Target, a cell wall hydrolase from Arboricoccus pini: MFRHASRRLASHDLRSGLRNPLRFRRSFPTALTTIFVLILTAIGPARAADDQGQDRTVDLLARTIFHEASGEGRLGMIAVGWVVLNRTRDPSFPRSVADVVQERHGRACQWSWACATQREPHGTSWQRAQTIAAMMLKDPPPDPTNGAVWLQHAQASEPRWGFTVYKTARIGNHAFYGRNPVGDLDVATR

Starting binder, a 63-residue minibinder: MKYFVIDKKVDGKYVPAVFDEDGKIVFSQYPVDSPDGEVLAETDDGYEAYLIAHKIRVERAKQ

The predicted pose of the binder on its target:
């Protein structure tokens, strides 16, 4: 197996590296060697934890965008991402992206992909979803949904959610809904 | 692909919407049935087309 050979080459190099640290510990600047090792260990866990949390949040948002909008253009993907972000700012929803995309009511996931067994995303649409998710978490573009916190496929029947919602945009194959009308011409469902 | 900002007449007022070159809806805040109307702008980027439409709507809504 080629992986086995590659690991043995890395082990060989690591053995050489171990000899180098031991020789370095034998050198006169022993305190510098100890500080060098302590600095590396002290920095690593904190940075890894911060990066891991950010990477997980980007990944969860990217998966949501991908599963909801993989057949849409860039605007449709940004629109789905904005529904998640708008929910984090709405008191009726969880306050973080991770909690929004993983939200459940009983056994029902609010995002169907989160409860389903899914193949790992791949391909150009997945790469685009990852890029969009990362951008939106750092510096989101203007919201094309006008504050929407709900969406459905545009061909679906008008929503029967038991409370008043307003259609705020049609973007690609999705209709987006919010708590407030867009303007005087808004004929959204009541 | 090309995108068009189209000035749609809805209830006696003009509101911009975005369609692609195949006549499919890219963005609309109101019910629209067709890409017919005055072309206000054309772009190669659907999000740029949305931003143009948004800017026009905001400018018209001032007051």
């Amino acid at each position: 197996m080629f992986r086995h050979a590659s690991r043995r080459l890395a082990s060989h190099d690591l053995r050489s590296g171990l000899r180098n640290p031991l020789r370095f510990r034998r050198s006169f600047p022993t305190a510098l060697t100890t500080i060098f090792v302590l600095i590396l260990t002290a920095i690593g866990p904190a940075r890894a934890a911060d990066d891991q949390g950010q990477d997980r949040t980007v990944d969860l948002l990217a998966r949501t965008i991908f599963h909801e909008a993989s057949g849409e253009g860039r605007l449709g993907m940004i629109a789905v991402g904005w529904v998640v972000l708008n929910r984090t700012r709405d008191p009726s929803f969880p306050r973080s992206v991770a909690d929004v995309v993983q939200e459940r009511h009983g056994r029902a996931c609010q995002w169907s992909w989160a409860c389903a067994t899914q193949r790992e995303p791949h391909g150009t649409s997945w790469q685009r979803a990852q890029t969009i998710a990362a951008m939106m978490l750092k510096d989101p573009p203007p919201d094309p949904t006008n504050g929407a916190v709900w969406l459905q496929h545009a061909q679906a029947s008008e929503p029967r959610w038991g409370f008043t919602v307003y259609k705020t945009a049609r973007i690609g194959n999705h209709a987006f809904y919010g708590r407030n009308p867009v303007g005087d011409l808004d004929v959204a469902t009541r | 692909m090309k995108y068009f900002v189209i000035d749609k007449k809805v209830d006696g007022k003009y509101v911009p919407a975005v369609f692609d070159e195949d006549g499919k809806i890219v963005f609309s805040q109101y019910p629209v049935d067709s890409p017919d109307g005055e072309v206000l702008a054309e772009t190669d980027d659907g999000y740029e087309a949305y931003l143009i439409a948004h800017k026009i709507r905001v400018e018209r809504a001032k007051q």

All structures and binding effects described here were computed, and none was measured.

In the starting model, the binder met the site with its third strand and its helix. Binder V26 and S28 formed backbone-to-backbone hydrogen bonds with target G172 and R170, pairing the strand with the target's chain. Around this pairing, binder I25, F27 and Q29 rested against target R170, I171 and V182, respectively.

From the helix, binder Y47, Y50 and L51 covered a largely nonpolar patch made of target L75, I78 and the proline-rich stretch from P141 to P144. Just before the helix, binder D45 formed a salt bridge with target R74. Each design below was made from the incumbent, the best binder up to that point, and compared with it.

## Design 1: L51Q

The mutation L51Q replaced a helix leucine that lay against target P142. In terms of predicted binding, it made the binder inferior to the incumbent, the starting sequence, and was dropped.

The glutamine kept no steady contact with the target. A proline ring offers a small hydrocarbon surface, which leucine probably covered better than a polar amide that is readily solvated by water.

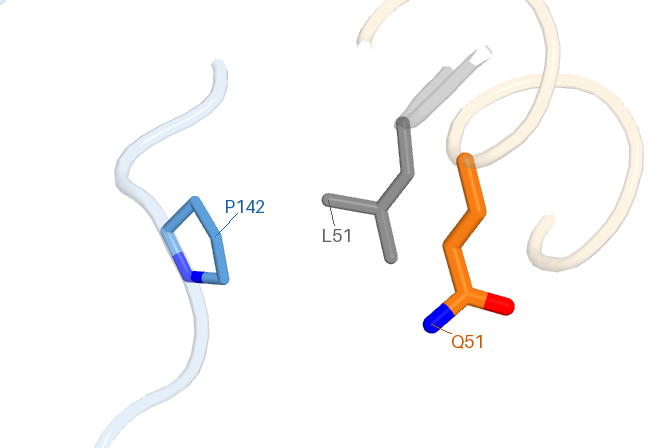
L51Q beside target P142, with the old side chain in gray, the new one in orange and target residues in blue. Dashes in these pictures mark polar contacts in a single prediction; a bond that most other predictions lack is treated as absent in the text.

## Design 2: I25T+F27Q

Binder I25, just before the third strand, had leaned on target R170, and F27, within the strand, on target I171. I25T+F27Q was evaluated for its effect on binding, and the computed call was unfavorable. Neither mutation was kept.

T25 only grazed target R170. Q27 touched target L75 and I171 and hydrogen-bonded to the backbone of P144. Elsewhere, binder Q29 gained a hydrogen bond to target N146, and binder Y50 reached target P142. These additions apparently did not repay the exchange of hydrophobic side chains for polar ones, though the loss could not be assigned to either mutation.

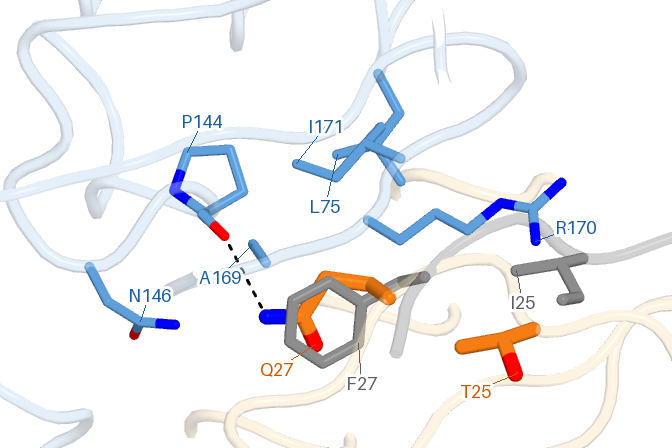
I25T+F27Q with target L75, P144, N146, A169, R170 and I171.

## Design 3: Y50I

Binder Y50 had packed against target L75 and P144 while hydrogen-bonding to the backbone of D143. Modeling suggested that, upon Y50I, the binder lost a great deal of affinity, so the tyrosine stayed.

The complex could not be modeled with confidence, leaving no reliable contacts to interpret. Isoleucine is hydrophobic, but it is shorter, branches near the backbone and lacks both the flat ring and the hydroxyl. Any of those differences might have mattered.

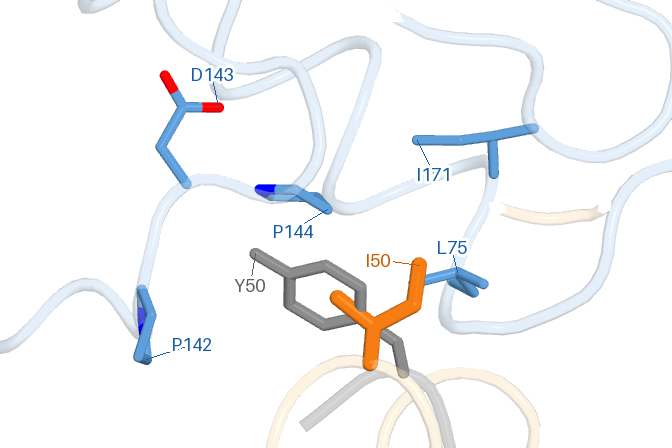
Y50I with target L75, P142, D143, P144 and I171.

## Design 4: I25P

This design changed only binder I25, the loop residue resting on target R170. The prediction for I25P was a worse binder, and the incumbent stood.

Like threonine before it, proline hardly touched the arginine. The long stem of an arginine can serve as a packing surface, and isoleucine probably covered it better than either smaller residue. Proline may also have constrained the backbone leading into the paired strand.

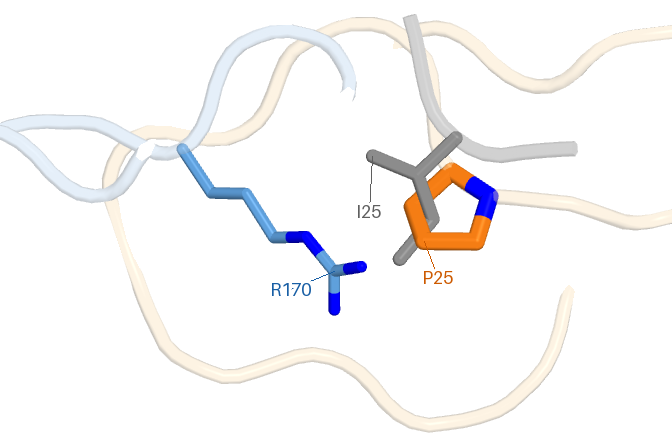
I25P beside target R170.

## Design 5: K13N

K13N removed a positive charge from the binder's second strand, where the lysine had no steady target contact. As far as binding went, the model put this design on par with the incumbent, and it was not adopted.

The asparagine made no lasting contact either. Swapping one polar residue for another outside the interface presumably left little for the target to sense.

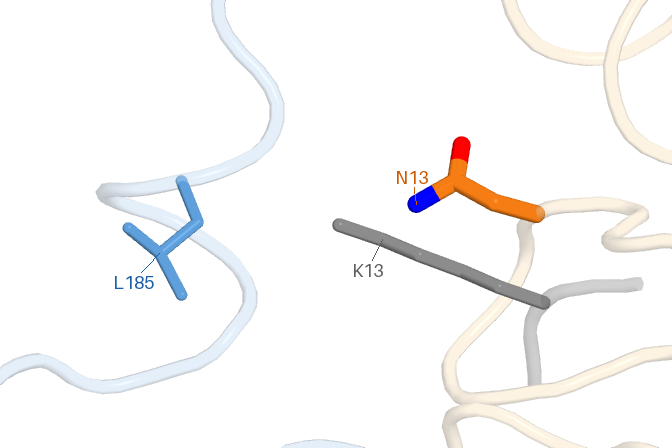
K13N with target L185.

## Design 6: Y50F+R57K

Both mutations lay in the binder's helix. Y50 had contacted target L75, P144 and the backbone of D143, whereas R57 had no steady partner. The computed verdict on Y50F+R57K was favorable, and the pair became part of a new incumbent.

F50 gave up the hydrogen bond but packed against target P142 as well as L75 and P144. K57 merely brushed target N146. The hydroxyl was thus dispensable in this combination, and the contrast with Y50I suggested that an aromatic ring suited the leucine and proline surfaces. Neither mutation was tested alone, so the gain belonged to the pair.

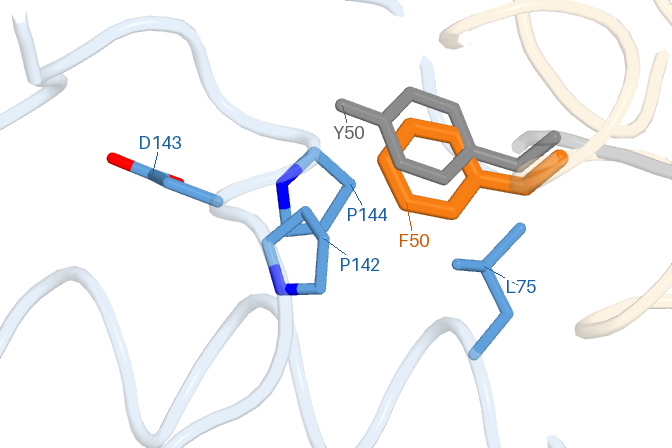
Y50F with target L75, P142, D143 and P144.

## Design 7: F27Q+V32I

In the new incumbent, binder F27 sat against target P144 and I171, while loop residue V32 had no regular contact. With F27Q+V32I, the modeled affinity fell sharply, and both mutations were discarded.

Q27 again touched target L75 and I171 and bonded to the backbone of P144. I32 found no steady partner, and binder Y30 lost its packing on target V182. Both designs containing F27Q had fared worse, hinting that a hydrogen bond was a poor substitute for the ring here, although each carried a second mutation.

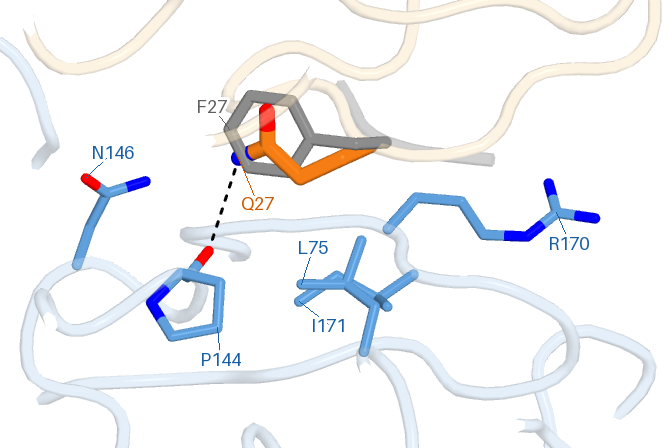
F27Q with target L75, P144, N146, R170 and I171.

## Design 8: Y47L

Binder Y47, near the start of the helix, lay against target R74, L75 and I78. In terms of binding the target, Y47L was predicted to make the binder far superior to the incumbent. It was carried forward alongside Y50F+R57K.

L47 kept the packing on target R74 and I78 but no longer touched L75, so added contacts did not explain the gain. Perhaps the compact leucine fitted this part of the target's helix more comfortably than a bulky ring, letting the rest of the interface settle.

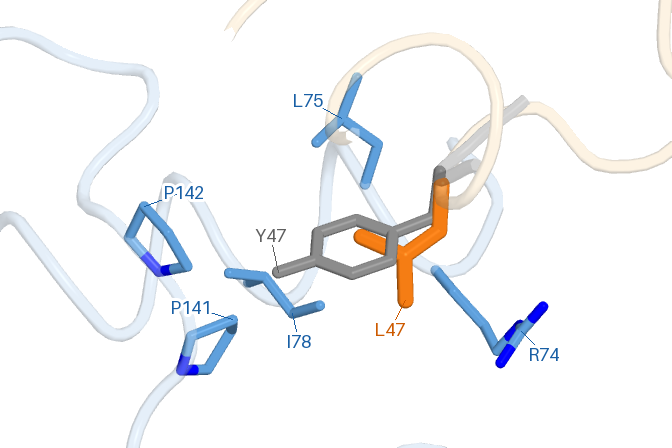
Y47L with target R74, L75, I78, P141 and P142.

## Design 9: R60L

R60L placed a hydrophobic residue near the end of the binder's helix, where arginine had made no consistent target contact. The in silico assessment was unfavorable, and the arginine was retained.

The leucine found no stable partner either. However, the binder shifted on the target, and binder Q29 lost a hydrogen bond that it had been making to the backbone of target P144. The effect seemed indirect, and the local contacts did not reveal its cause.

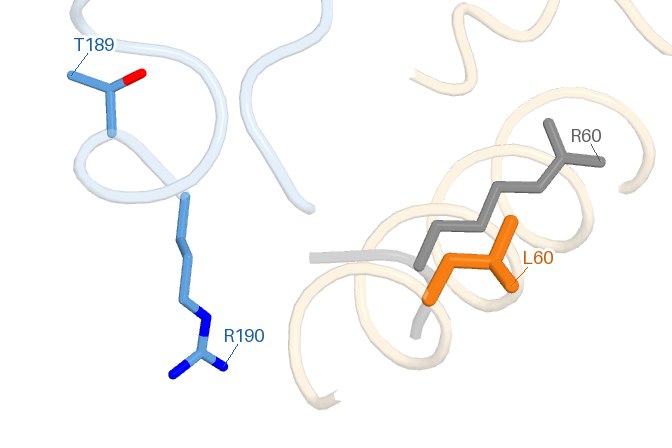
R60L with target T189 and R190.

## Design 10: A61G

Binder A61, at the tip of the helix, made only glancing contact with target T189. Modeling suggested that, upon A61G, the binder roughly retained its affinity. The incumbent was left unchanged.

G61 grazed target D186, and binder K13 came to rest on target L185. Glycine tends to weaken helices, but this close to the chain's end the missing methyl group probably cost little.

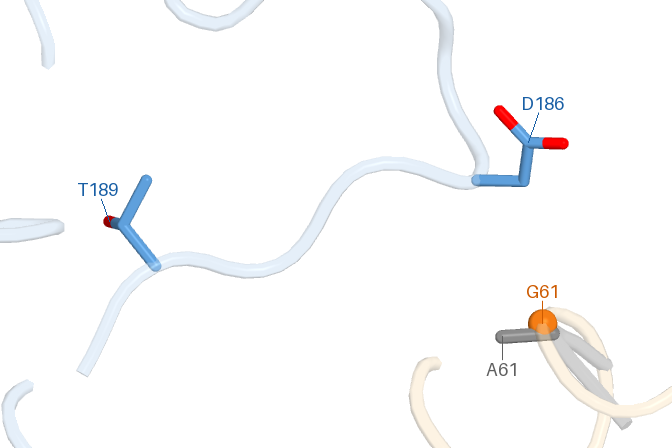
A61G with target D186 and T189.

## Design 11: H54Y

H54Y enlarged a helix side chain that, in the incumbent, packed on target P142. The forecast was essentially no change in binding, and the histidine stayed.

The binder's pose moved, yet Y54 lay against the same proline. Either ring could apparently cover that surface, with no evident benefit from the larger one.

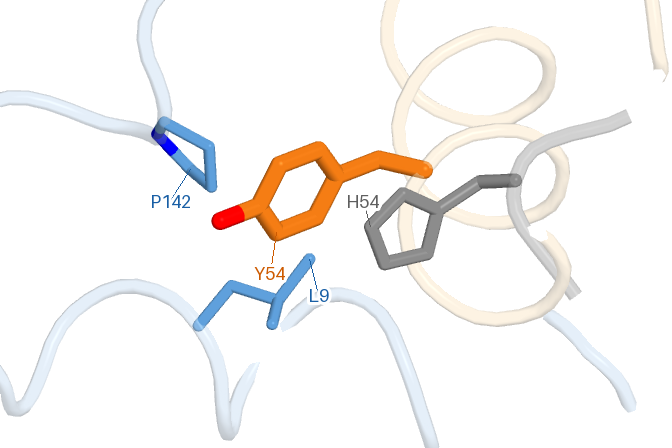
H54Y with target L9 and P142.

## Design 12: Q29N

Binder Q29, in the loop after the third strand, hydrogen-bonded to the backbone of target P144. Q29N shortened it by one methylene group, which presumably made the binder superior to the incumbent in modeled binding. The mutation was carried forward.

N29 kept the bond to target P144 and added one to the backbone of T168. The shorter amide seemed well placed to bridge the target's loop and strand, and it had less flexibility to lose on binding.

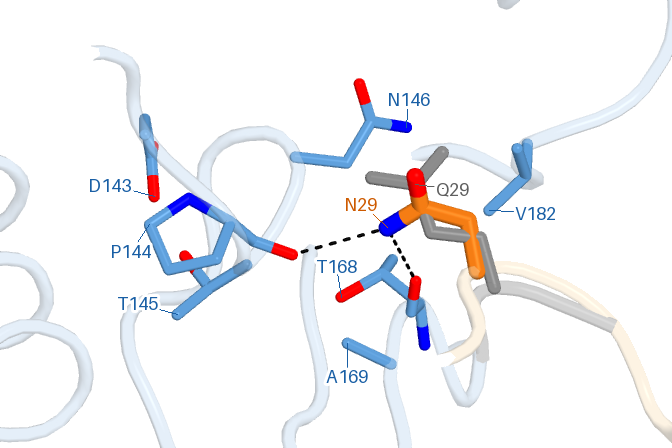
Q29N with target D143, P144, T145, N146, T168, A169 and V182.

## Design 13: N29H+K57M

Binder N29 now bridged the backbones of target P144 and T168, and binder K57 hydrogen-bonded to target T189. N29H+K57M was evaluated for its effect on binding, and the computed call was neutral. The pair was not taken up.

H29 kept the bond to target T168, lost the one to P144, and packed against N146 and V182. M57 traded its hydrogen bond for contact with target V187. New packing may have offset lost polar bonds, or one mutation may have masked the other.

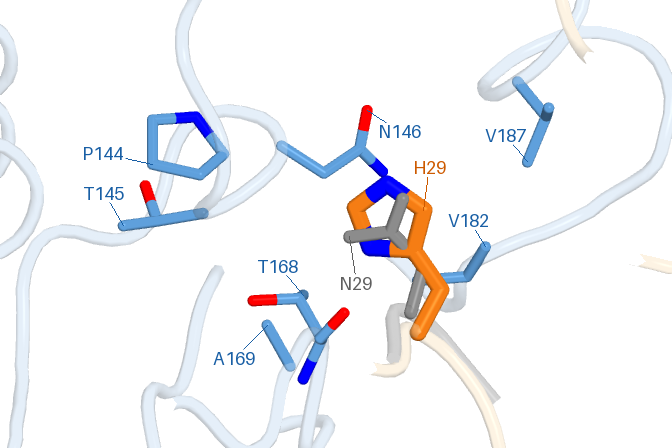
N29H with target P144, T145, N146, T168, A169, V182 and V187.

## Design 14: V26D+L51Y

Binder V26 paired through its backbone with target G172, and binder L51 rested on target P142. Upon V26D+L51Y, the binder was predicted to lose much of its affinity, and the design was set aside.

No trustworthy pose emerged. Aspartate is a poor strand former and may have disturbed the pairing, while tyrosine may have crowded the proline. The design could not separate these possibilities.

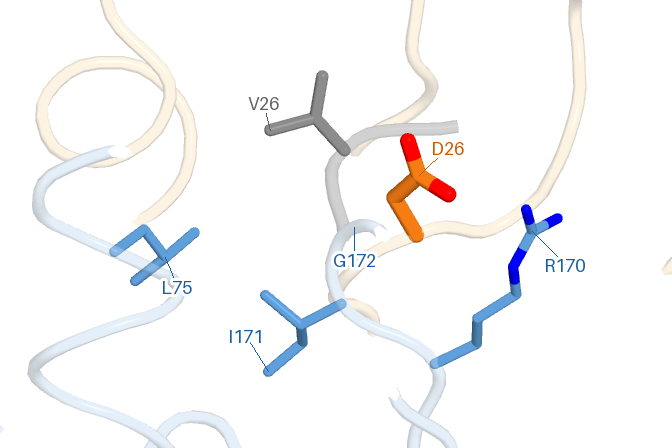
V26D with target L75, R170, I171 and G172.

## Design 15: A61W

In the current incumbent, binder A61 lay against target V187. For A61W, the expectation from modeling was no real change in binding, so the alanine remained.

The tryptophan packed on target D186 instead. Since glycine had also been about neutral, this position probably sat at an open rim where size mattered little.

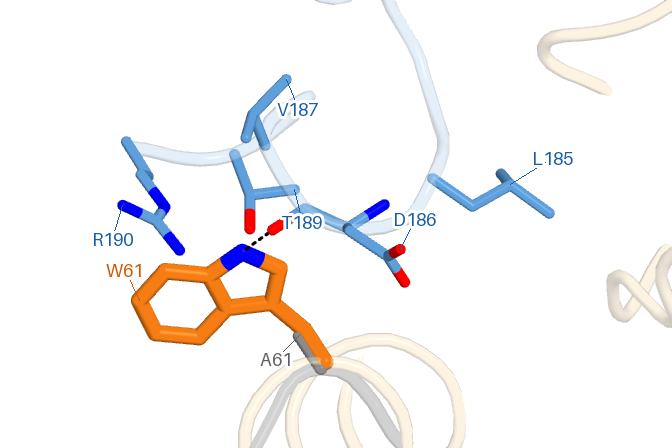
A61W with target L185, D186, V187, T189 and R190, with the old binder superimposed on the new pose.

## The resulting binder and the target's preferences

The best binder was design 12, which combined Q29N+Y47L+Y50F+R57K. It was predicted to bind far better than the starting sequence, with a confidently modeled interface.

Its sequence: MKYFVIDKKVDGKYVPAVFDEDGKIVFSNYPVDSPDGEVLAETDDGLEAFLIAHKIKVERAKQ

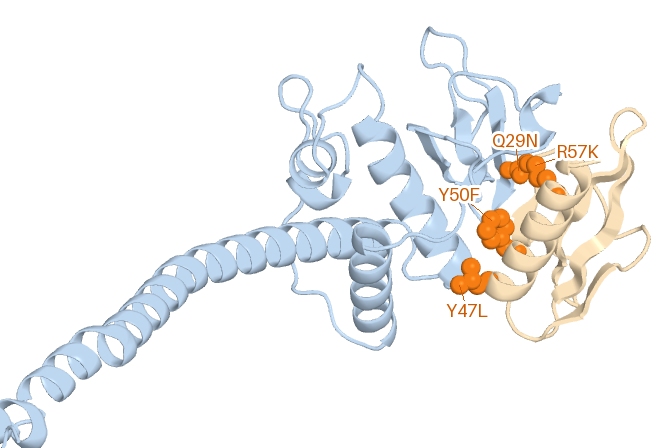
The whole final complex, with the target in pale blue, the binder in pale orange and the side chains that differ from the start as orange spheres.

The predictions favored a binder strand paired through V26 and S28 with target G172 and R170, supported by hydrophobic side chains: isoleucine at 25 against target R170, and phenylalanine at 27 against target P144 and I171. At binder position 29, they favored a short amide reaching the backbones of target P144 and T168, next to Y30 on target V182.

Along the binder's helix, they favored leucine over tyrosine at 47, facing target R74 and I78, and an aromatic ring at 50, over target L75, P142 and P144. Leucine at 51 and either histidine or tyrosine at 54 suited target P142. The salt bridge from binder D45 to target R74 was present at both start and finish but was never tested. Binder positions 13 and 61 tolerated the changes tried.

The predictions argued against proline at binder position 25, isoleucine at 50, glutamine at 51 and leucine at 60, despite that last position's lack of steady contact. They also disfavored both pairs containing F27Q, as well as V26D+L51Y. Overall, they favored well-fitting nonpolar side chains on the target's leucine, isoleucine and proline surfaces, with polar groups placed where they could reach its exposed backbone.